Study Questions: A Nanobody Against an HNH Endonuclease

Target, HNH endonuclease: MPSLTEEQRLRVLPILTALRESIDREAAGDPALRHQIRRYIAKRLEFDERGTPTARRKLKDLKFKLQRGLCNICLAELPPRGAELDRFKAIDGYTEANTQLLCHNCHSTTQKERDAALLQEPPT
First baseline, a nanobody: DVQLVESGGGVVQPGGSLRLSCVASGYSVSDLYMGWYRQAPGKEREKVAHIYSDGSISYADSAKGRFTISRDESKNTVYLQMNSLRPEDTAAYYCRAYSLRTYQAYWGQGTLVTVSS

Backbone model:
């Protein structure tokens, strides 16, 4: 799926604003708690969009074949059952175009870099 | 885009050492996932060592304890120090970069390493 248009983003802004206000109330002025609540909610919404385990397994099998059983980053041989399905943009979900299959080391490092970027001061 | 130029290959005796260099242009090596790969005659290309943008490192089992990957950001270069070389290390060695910004991989031209008596 392509990214939201500017018009679509503007139409959902009130939802985001209301969510931010609810999170701020729950955190009660504690910035560390606010960060953890935001991370929890983002991860839960991401989970709702992951689809079924069967659908994700089919996507993994497809990527495994397309990548000839190799990690897309380092080209190490992937384990048959331990490869990680990685999204290029988390918000765009698990689609063929938005995913790659990675070994544990590459997935771990990529997630740490994305998590570090998320912990920077919030974007606009 | 990213261009990679390898150097440092050559002929050495068993037990010898070589240092391979891979100079990157286009992107900083600190923004790339980079590694060394090799292909011996009649064999498939295989990973030797990999260095992530955060500096963490992964080695193939065949390289552990003998080879060291490192990075010099000021020269935009990644190195592979190969010690205790064996005849089975004879191969063409390739530098590879992967960018999380473009999701593209880039290869160098390769440099030949021959280990023989």
């Amino acid at each position: 799926m392509p990214s939201l248009t500017e018009e679509q983003r503007l139409r959902v802004l009130p939802i985001l604003t209301a969510l931010r206000e609810s999170i701020d109330r729950e955190a009660a002025g504690d910035p560390a708690l606010r960060h953890q609540i935001r991370r929890y909610i983002a991860k839960r919404l991401e989970f709702d969009e992951r689809g079924t385990p069967t659908a994700r397994r089919k996507l993994k099998d497809l990527k495994f074949k397309l990548q000839r059983g190799l990690c897309n980053i380092c080209l190490a041989e992937l384990p048959p059952r331990g490869a990680e399905l990685d999204r290029f943009k988390a918000i765009d979900g698990y689609t063929e175009a938005n995913t790659q299959l990675l070994c544990h080391n590459c997935h771990s490092t990529t997630q740490k870099e994305r998590d570090a970027a998320l912990l920077q001061e919030p974007p606009t | 885009d990213v261009q990679l130029v390898e150097s440092g290959g050559g002929v050495v005796q068993p037990g010898g050492s070589l240092r391979l260099s891979c100079v990157a242009s286009g992107y900083s090596v600190s923004d790339l996932y980079m590694g060394w790969y090799r292909q011996a005659p009649g064999k498939e290309r295989e990973k030797v060592a990999h260095i992530y943008s955060d500096g963490s490192i992964s080695y193939a089992d065949s390289a552990k304890g003998r080879f060291t990957i490192s990075r010099d950001e000021s020269k935009n270069t990644v190195y592979l120090q190969m010690n205790s070389l064996r005849p089975e290390d004879t191969a063409a060695y390739y530098c590879r970069a992967y960018s999380l910004r473009t999701y593209q991989a880039y290869w160098g031209q390769g440099t030949l390493v021959t280990v023989s008596s």

No binding was measured for anything described here: every structure and every effect is a computed prediction. Residues are numbered sequentially along each chain.

1. Problem: R96 sits in the binder's CDR3. Can I order R96W without worrying about losing binding?
Solution: No, predicted binding likely drops, and by a large margin, so R96 stays. In the baseline, the R96 side chain hydrogen-bonds to the backbone of the target's N72 and I73 and packs against L75. With W96 the model finds no pose it can trust. A likely reason is that tryptophan, though large, lacks arginine's charge and most of its hydrogen-bonding capacity.

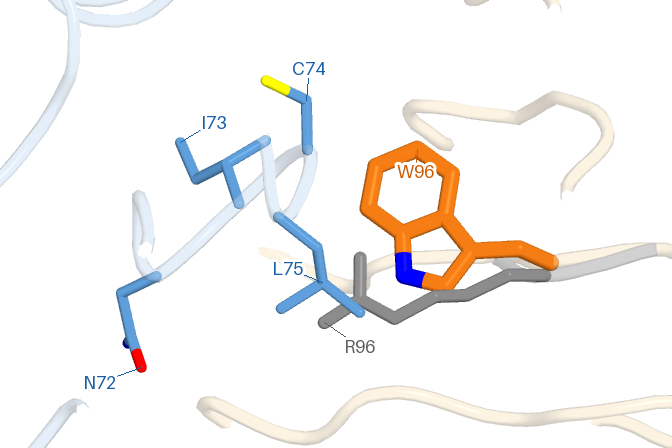
Close-up of R96W laid onto the earlier design's pose, with the old side chain gray, the new one orange and the target's N72, I73, C74 and L75 blue. In every panel, a dashed line is a polar contact in that particular model; the text counts only contacts that most of the models share.

2. Problem: Y52 and D54 both sit in CDR2. True or false: the variant with Y52W and D54S would outperform the baseline.
Solution: True, it is predicted to outperform it, and both mutations carry forward. Y52 packs on the target's N105, C106 and T109 and bonds to the backbone of C106; W52 gives up that bond and packs on I73, C106 and T109. D54 only grazes T109 and E113, while S54 hydrogen-bonds to E113 through both side chain and backbone. Removing an acid that faces the acidic E113 probably helps, but this pair alone cannot divide the credit.

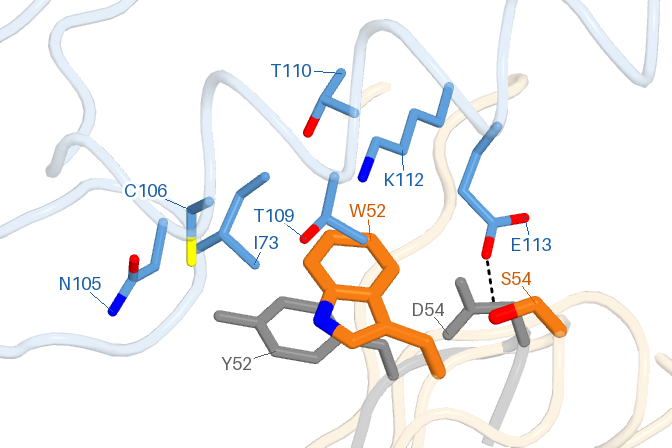
Close-up of Y52W and D54S, with the target's I73, N105, C106, T109, T110, K112 and E113.

3. Problem: Y98 is in CDR3. Should I expect Y98L to boost binding?
Solution: No, expect a predicted decline; Y98 stays. Y98 packs on the target's I73 and hydrogen-bonds to Q100. L98 makes only glancing contact with N72, F88 and Q100. Leucine is smaller and has no polar group, which may be why it holds neither interaction. New contacts from K47 to C74 and from H50 to I73 do not make up the difference.

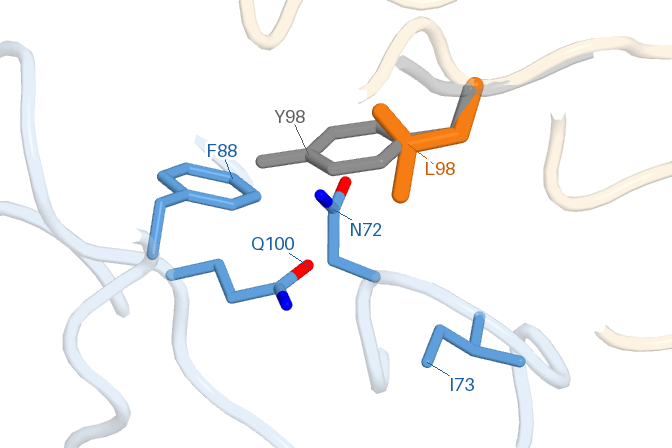
Close-up of Y98L, with the old binder laid onto the new pose and the target's N72, I73, F88 and Q100 drawn.

4. Problem: The baseline now has W52 in CDR2. Would W52Y, which restores the original residue while keeping S54, be considered an affinity-maturing change?
Solution: No, predicted affinity stays flat, and W52 is kept. Y52 regains its bond to the backbone of the target's C106 and still packs on C106 and T109, but loses W52's packing on I73. The two aromatic rings seem interchangeable here. This also suggests that most of the predicted gain in trial 2 came from D54S.

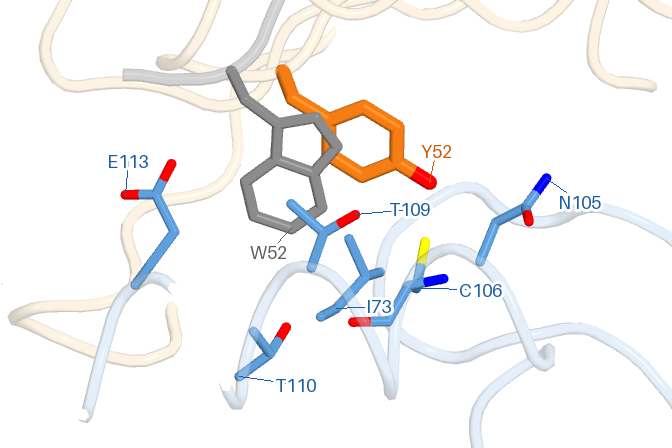
Close-up of W52Y, with the target's I73, N105, C106, T109, T110 and E113.

5. Problem: A105 lies late in CDR3. Can I order A105S without worrying about losing binding?
Solution: Yes, predicted binding should hold steady, though with nothing gained the baseline keeps A105. Neither alanine nor serine makes a lasting contact with the target. A small side chain exchanged for another small one, away from the interface, plausibly has little to change.

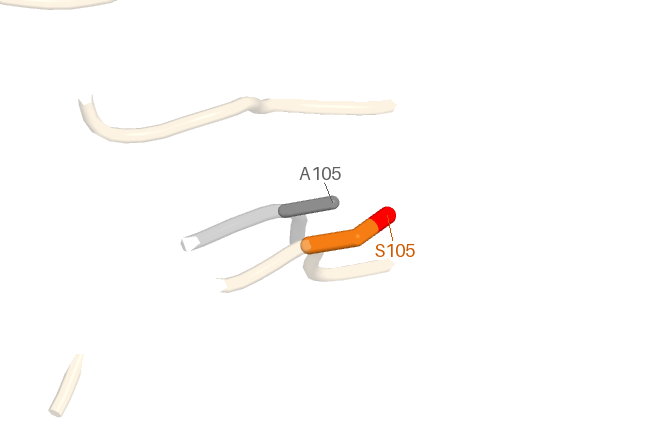
Close-up of A105S, where no target residue is close enough to be drawn.

6. Problem: Return to R96 in CDR3. True or false: the R96I variant would outperform the baseline.
Solution: False, it is predicted to underperform badly, so R96 remains. The arginine's bonds to the backbone of the target's N72 and I73, and its packing on L75, have no dependable replacement, because the model settles on no pose for I96. Isoleucine is uncharged and cannot hydrogen-bond through its side chain. Together with R96W, this suggests that neither greasy nor aromatic bulk substitutes for arginine here.

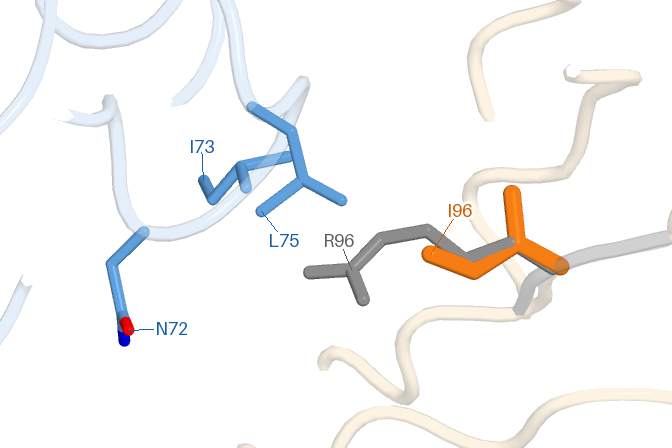
Close-up of R96I laid onto the earlier design's pose, with the target's N72, I73 and L75.

7. Problem: Y98 and R101 are both in CDR3. Should I expect Y98T together with R101Y to boost binding?
Solution: No, expect a steep predicted decline; neither mutation is kept. Y98 packs on the target's I73 and bonds to Q100, whereas R101 has no lasting contact. The variant yields no reliable pose. Threonine is probably too small to replace tyrosine's packing, but with two mutations made together the blame cannot be assigned.

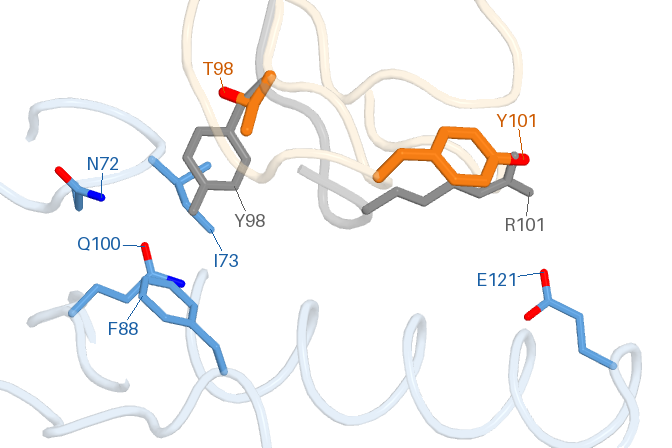
Close-up of Y98T and R101Y laid onto the earlier design's pose, with the target's N72, I73, F88, Q100 and E121.

8. Problem: T102 is another CDR3 residue. Would T102N be considered an affinity-maturing change?
Solution: No, predicted affinity stays flat, and T102 is retained. Neither threonine nor asparagine makes a steady contact with the target. Both are polar and modest in size, so the swap probably offers the target nothing new.

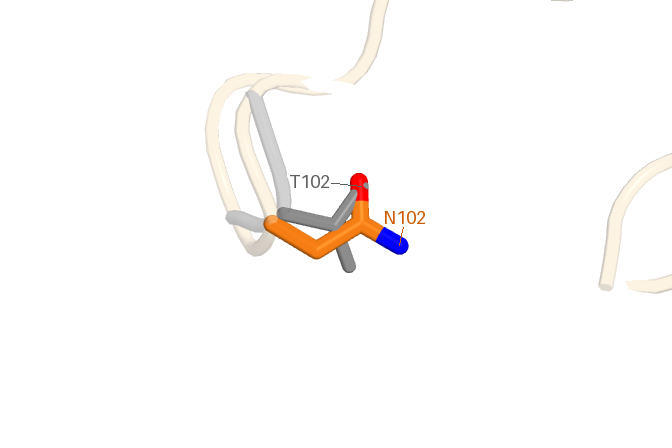
Close-up of T102N, where no target residue is close enough to be drawn.

9. Problem: L100 is in CDR3. Can I order L100F without worrying about losing binding?
Solution: Yes, predicted binding should hold steady, but L100 stays in the baseline. L100 packs on the target's T110 and E113, while F100 only brushes I73 and T110. Phenylalanine's extra bulk brings no firmer contact, yet the looser fit carries no clear predicted cost. The contacts do not explain why.

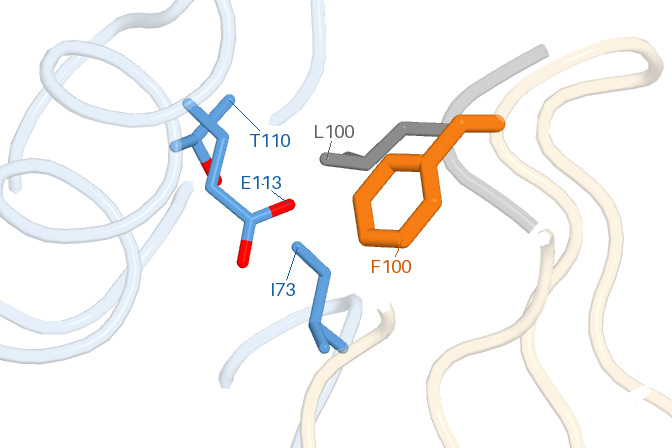
Close-up of L100F, with the target's I73, T110 and E113.

10. Problem: Y33 is in CDR1 and L100 in CDR3. True or false: the variant with Y33W and L100I would outperform the baseline.
Solution: False, it is predicted to underperform by a wide margin, and both original residues stay. Y33 packs on the target's I73 and C74, and L100 on T110 and E113. No trustworthy pose emerges for the variant. Tryptophan's greater size at position 33 may be hard to accommodate, but the two mutations are not separated.

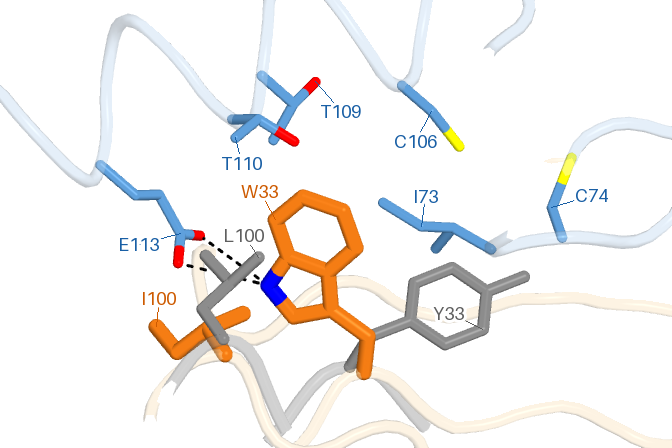
Close-up of Y33W and L100I, with the target's I73, C74, C106, T109, T110 and E113.

11. Problem: Y33 and Y98 are both tyrosines near the target's I73. Should I expect Y33F together with Y98M to boost binding?
Solution: Yes, a predicted boost is likely, and both mutations join the baseline. F33 keeps the packing on I73 and C74. M98 keeps the packing on I73 but loses the bond to Q100. Nonpolar side chains may simply suit the greasy I73, with the polar groups dispensable. The pair shares the credit.

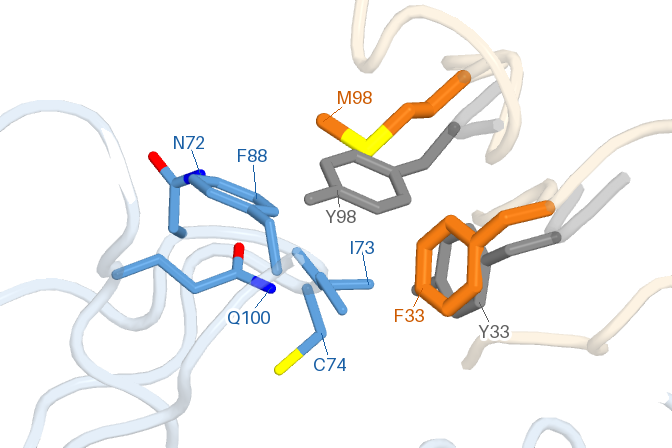
Close-up of Y98M and Y33F, with the target's N72, I73, C74, F88 and Q100.

12. Problem: The baseline now has S54 in CDR2 and M98 in CDR3. Would S54N together with M98Y be considered an affinity-maturing change?
Solution: No, it is predicted to erode affinity; S54 and M98 stay. The S54 side chain bonds to the target's E113, but the larger N54 only skims T109 and E113. Y98 recovers its bond to Q100 while still packing on I73. That recovered bond evidently does not compensate, though which mutation costs more is unresolved.

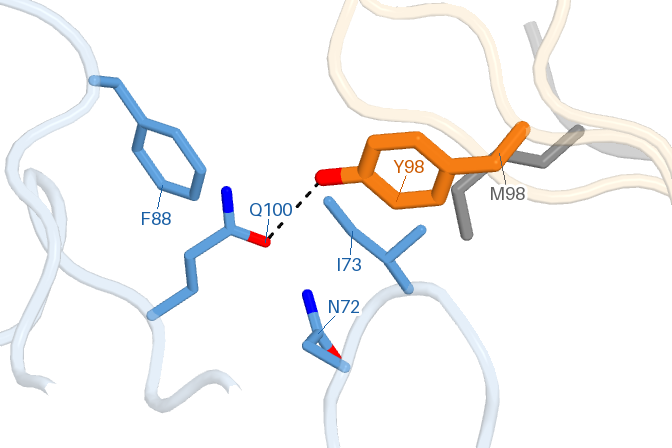
Close-up of M98Y, with the target's N72, I73, F88 and Q100.

13. Problem: T102N comes up again, now on the updated baseline. Can I order T102N without worrying about losing binding?
Solution: Yes, predicted binding should hold steady, and T102 is kept. As before, neither residue has a lasting contact with the target. The site seems indifferent to this polar exchange in both settings.

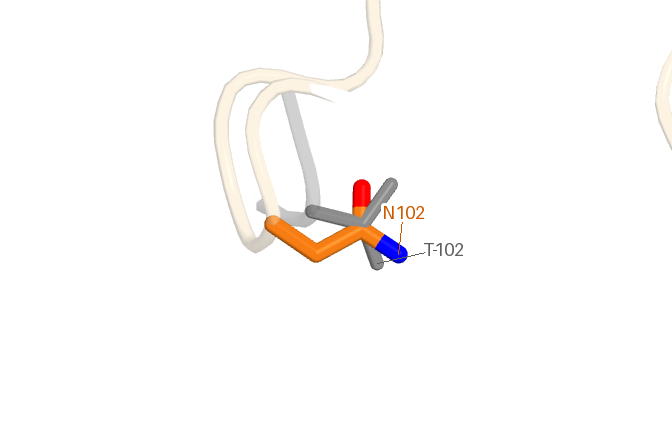
Close-up of T102N on the updated baseline, where no target residue is close enough to be drawn.

14. Problem: S53 is in CDR2, beside S54. True or false: the S53P variant would outperform the baseline.
Solution: True, it is predicted to outperform it, and P53 carries forward. Residue 53 merely grazes the target's E113 both before and after. The visible gain is next door, where the backbone of S54 now hydrogen-bonds to E113. That may contribute, but the contacts explain the improvement only in part.

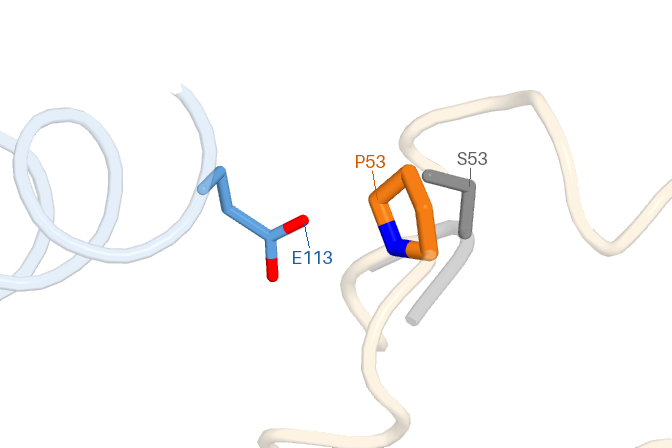
Close-up of S53P, with the target's E113.

15. Problem: Should I expect W52Y in CDR2 together with M98Y in CDR3 to boost binding?
Solution: No, expect a predicted decline; W52 and M98 stay. W52 packs on the target's I73, C106, T109, T110 and E113, while Y52 reaches only N105, C106 and T109. Y98 regains the bond to Q100, but the pose shifts and S54 loses both its bonds to E113. Tyrosine's smaller ring may cover less here, although the mutations' effects remain entangled.

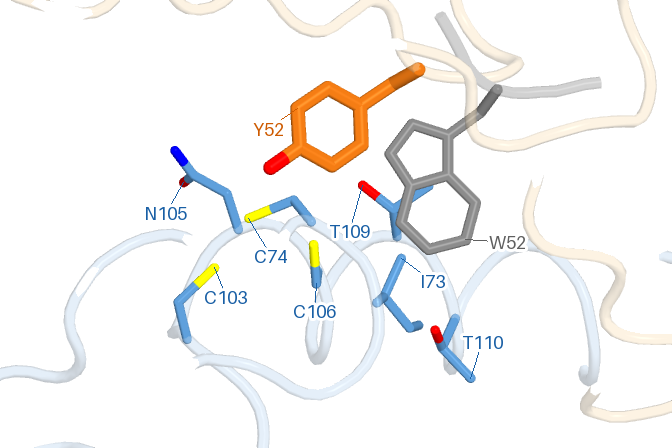
Close-up of W52Y, with the target's I73, C74, C103, N105, C106, T109 and T110.

16. Problem: Would W52L together with P53V, both in CDR2, be considered an affinity-maturing change?
Solution: No, it is predicted to erode affinity severely, so W52 and P53 remain. W52's broad packing runs from the target's I73 to E113, while P53 only grazes E113. The variant has no dependable pose. Losing the aromatic ring is a plausible cause, but P53V could also contribute.

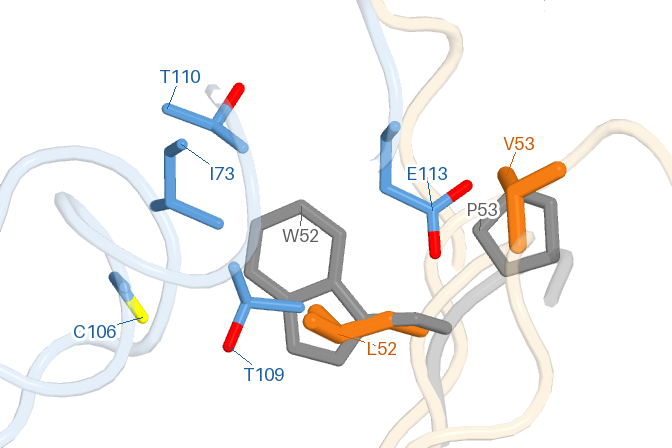
Close-up of W52L and P53V laid onto the earlier design's pose, with the target's I73, C106, T109, T110 and E113.

17. Problem: S58 is in CDR2 and Y103 in CDR3. Can I order S58D together with Y103R without worrying about losing binding?
Solution: Yes, predicted binding should improve, and both mutations are adopted. Y103 packs on the target's I73 and F88 and bonds to R114; R103 keeps only the packing on F88. D58 has no steady contact. The pose shifts, and R45 now packs on L75 and H50 on I73. These contacts do not clearly explain the gain or show which mutation matters.

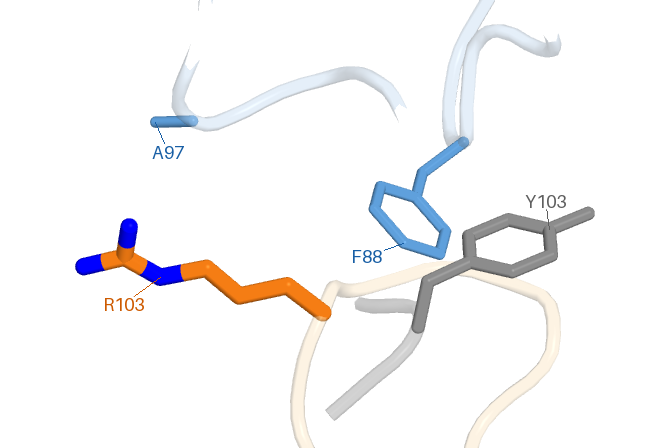
Close-up of Y103R, with the old binder laid onto the new pose and the target's F88 and A97 drawn.

The best design overall combines Y33F, Y52W, S53P, D54S, S58D, Y98M and Y103R, and is predicted to bind far better than the first baseline.
Best design: DVQLVESGGGVVQPGGSLRLSCVASGYSVSDLFMGWYRQAPGKEREKVAHIWPSGSIDYADSAKGRFTISRDESKNTVYLQMNSLRPEDTAAYYCRAMSLRTRQAYWGQGTLVTVSS

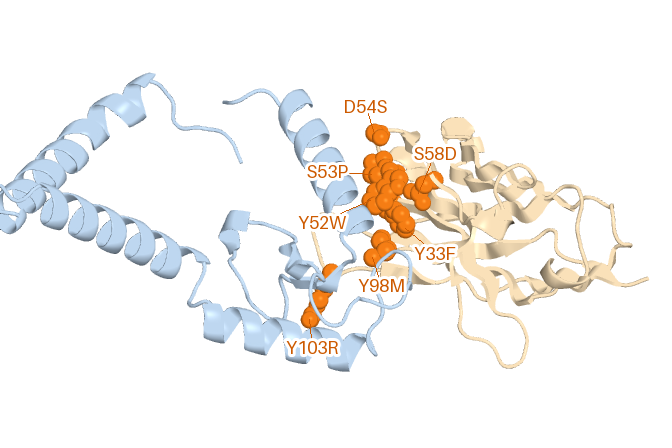
The whole final complex, with the target pale blue, the binder pale orange and the side chains that differ from the start shown as orange spheres.

What this target wants from a binder

The predictions favor a mostly nonpolar surface around the target's I73, C74 and L75, anchored by one arginine. Keep R96: its side chain bonds to the backbone of N72 and I73, and both uncharged replacements fail badly. At position 98, methionine looks best for packing on I73; leucine is worse, and the variants with tyrosine or threonine also fall short, though each of those carried a second mutation.

At position 52, keep an aromatic ring. Tryptophan and tyrosine tie when exchanged alone, while leucine was tried only alongside P53V, with a severe loss. Near the acidic E113, favor a small, polar, uncharged S54 over aspartate, with P53 beside it. Asparagine at 54 looks less suitable, but was tested only with M98Y.

Position 33 suits phenylalanine, and tryptophan there is a risk, though not an isolated one. Position 100 accepts leucine or phenylalanine. R103 packs on F88, but its benefit cannot be separated from that of D58. Positions 102 and 105 lack steady contacts, and the small changes tried there make no predicted difference, so effort is better spent elsewhere.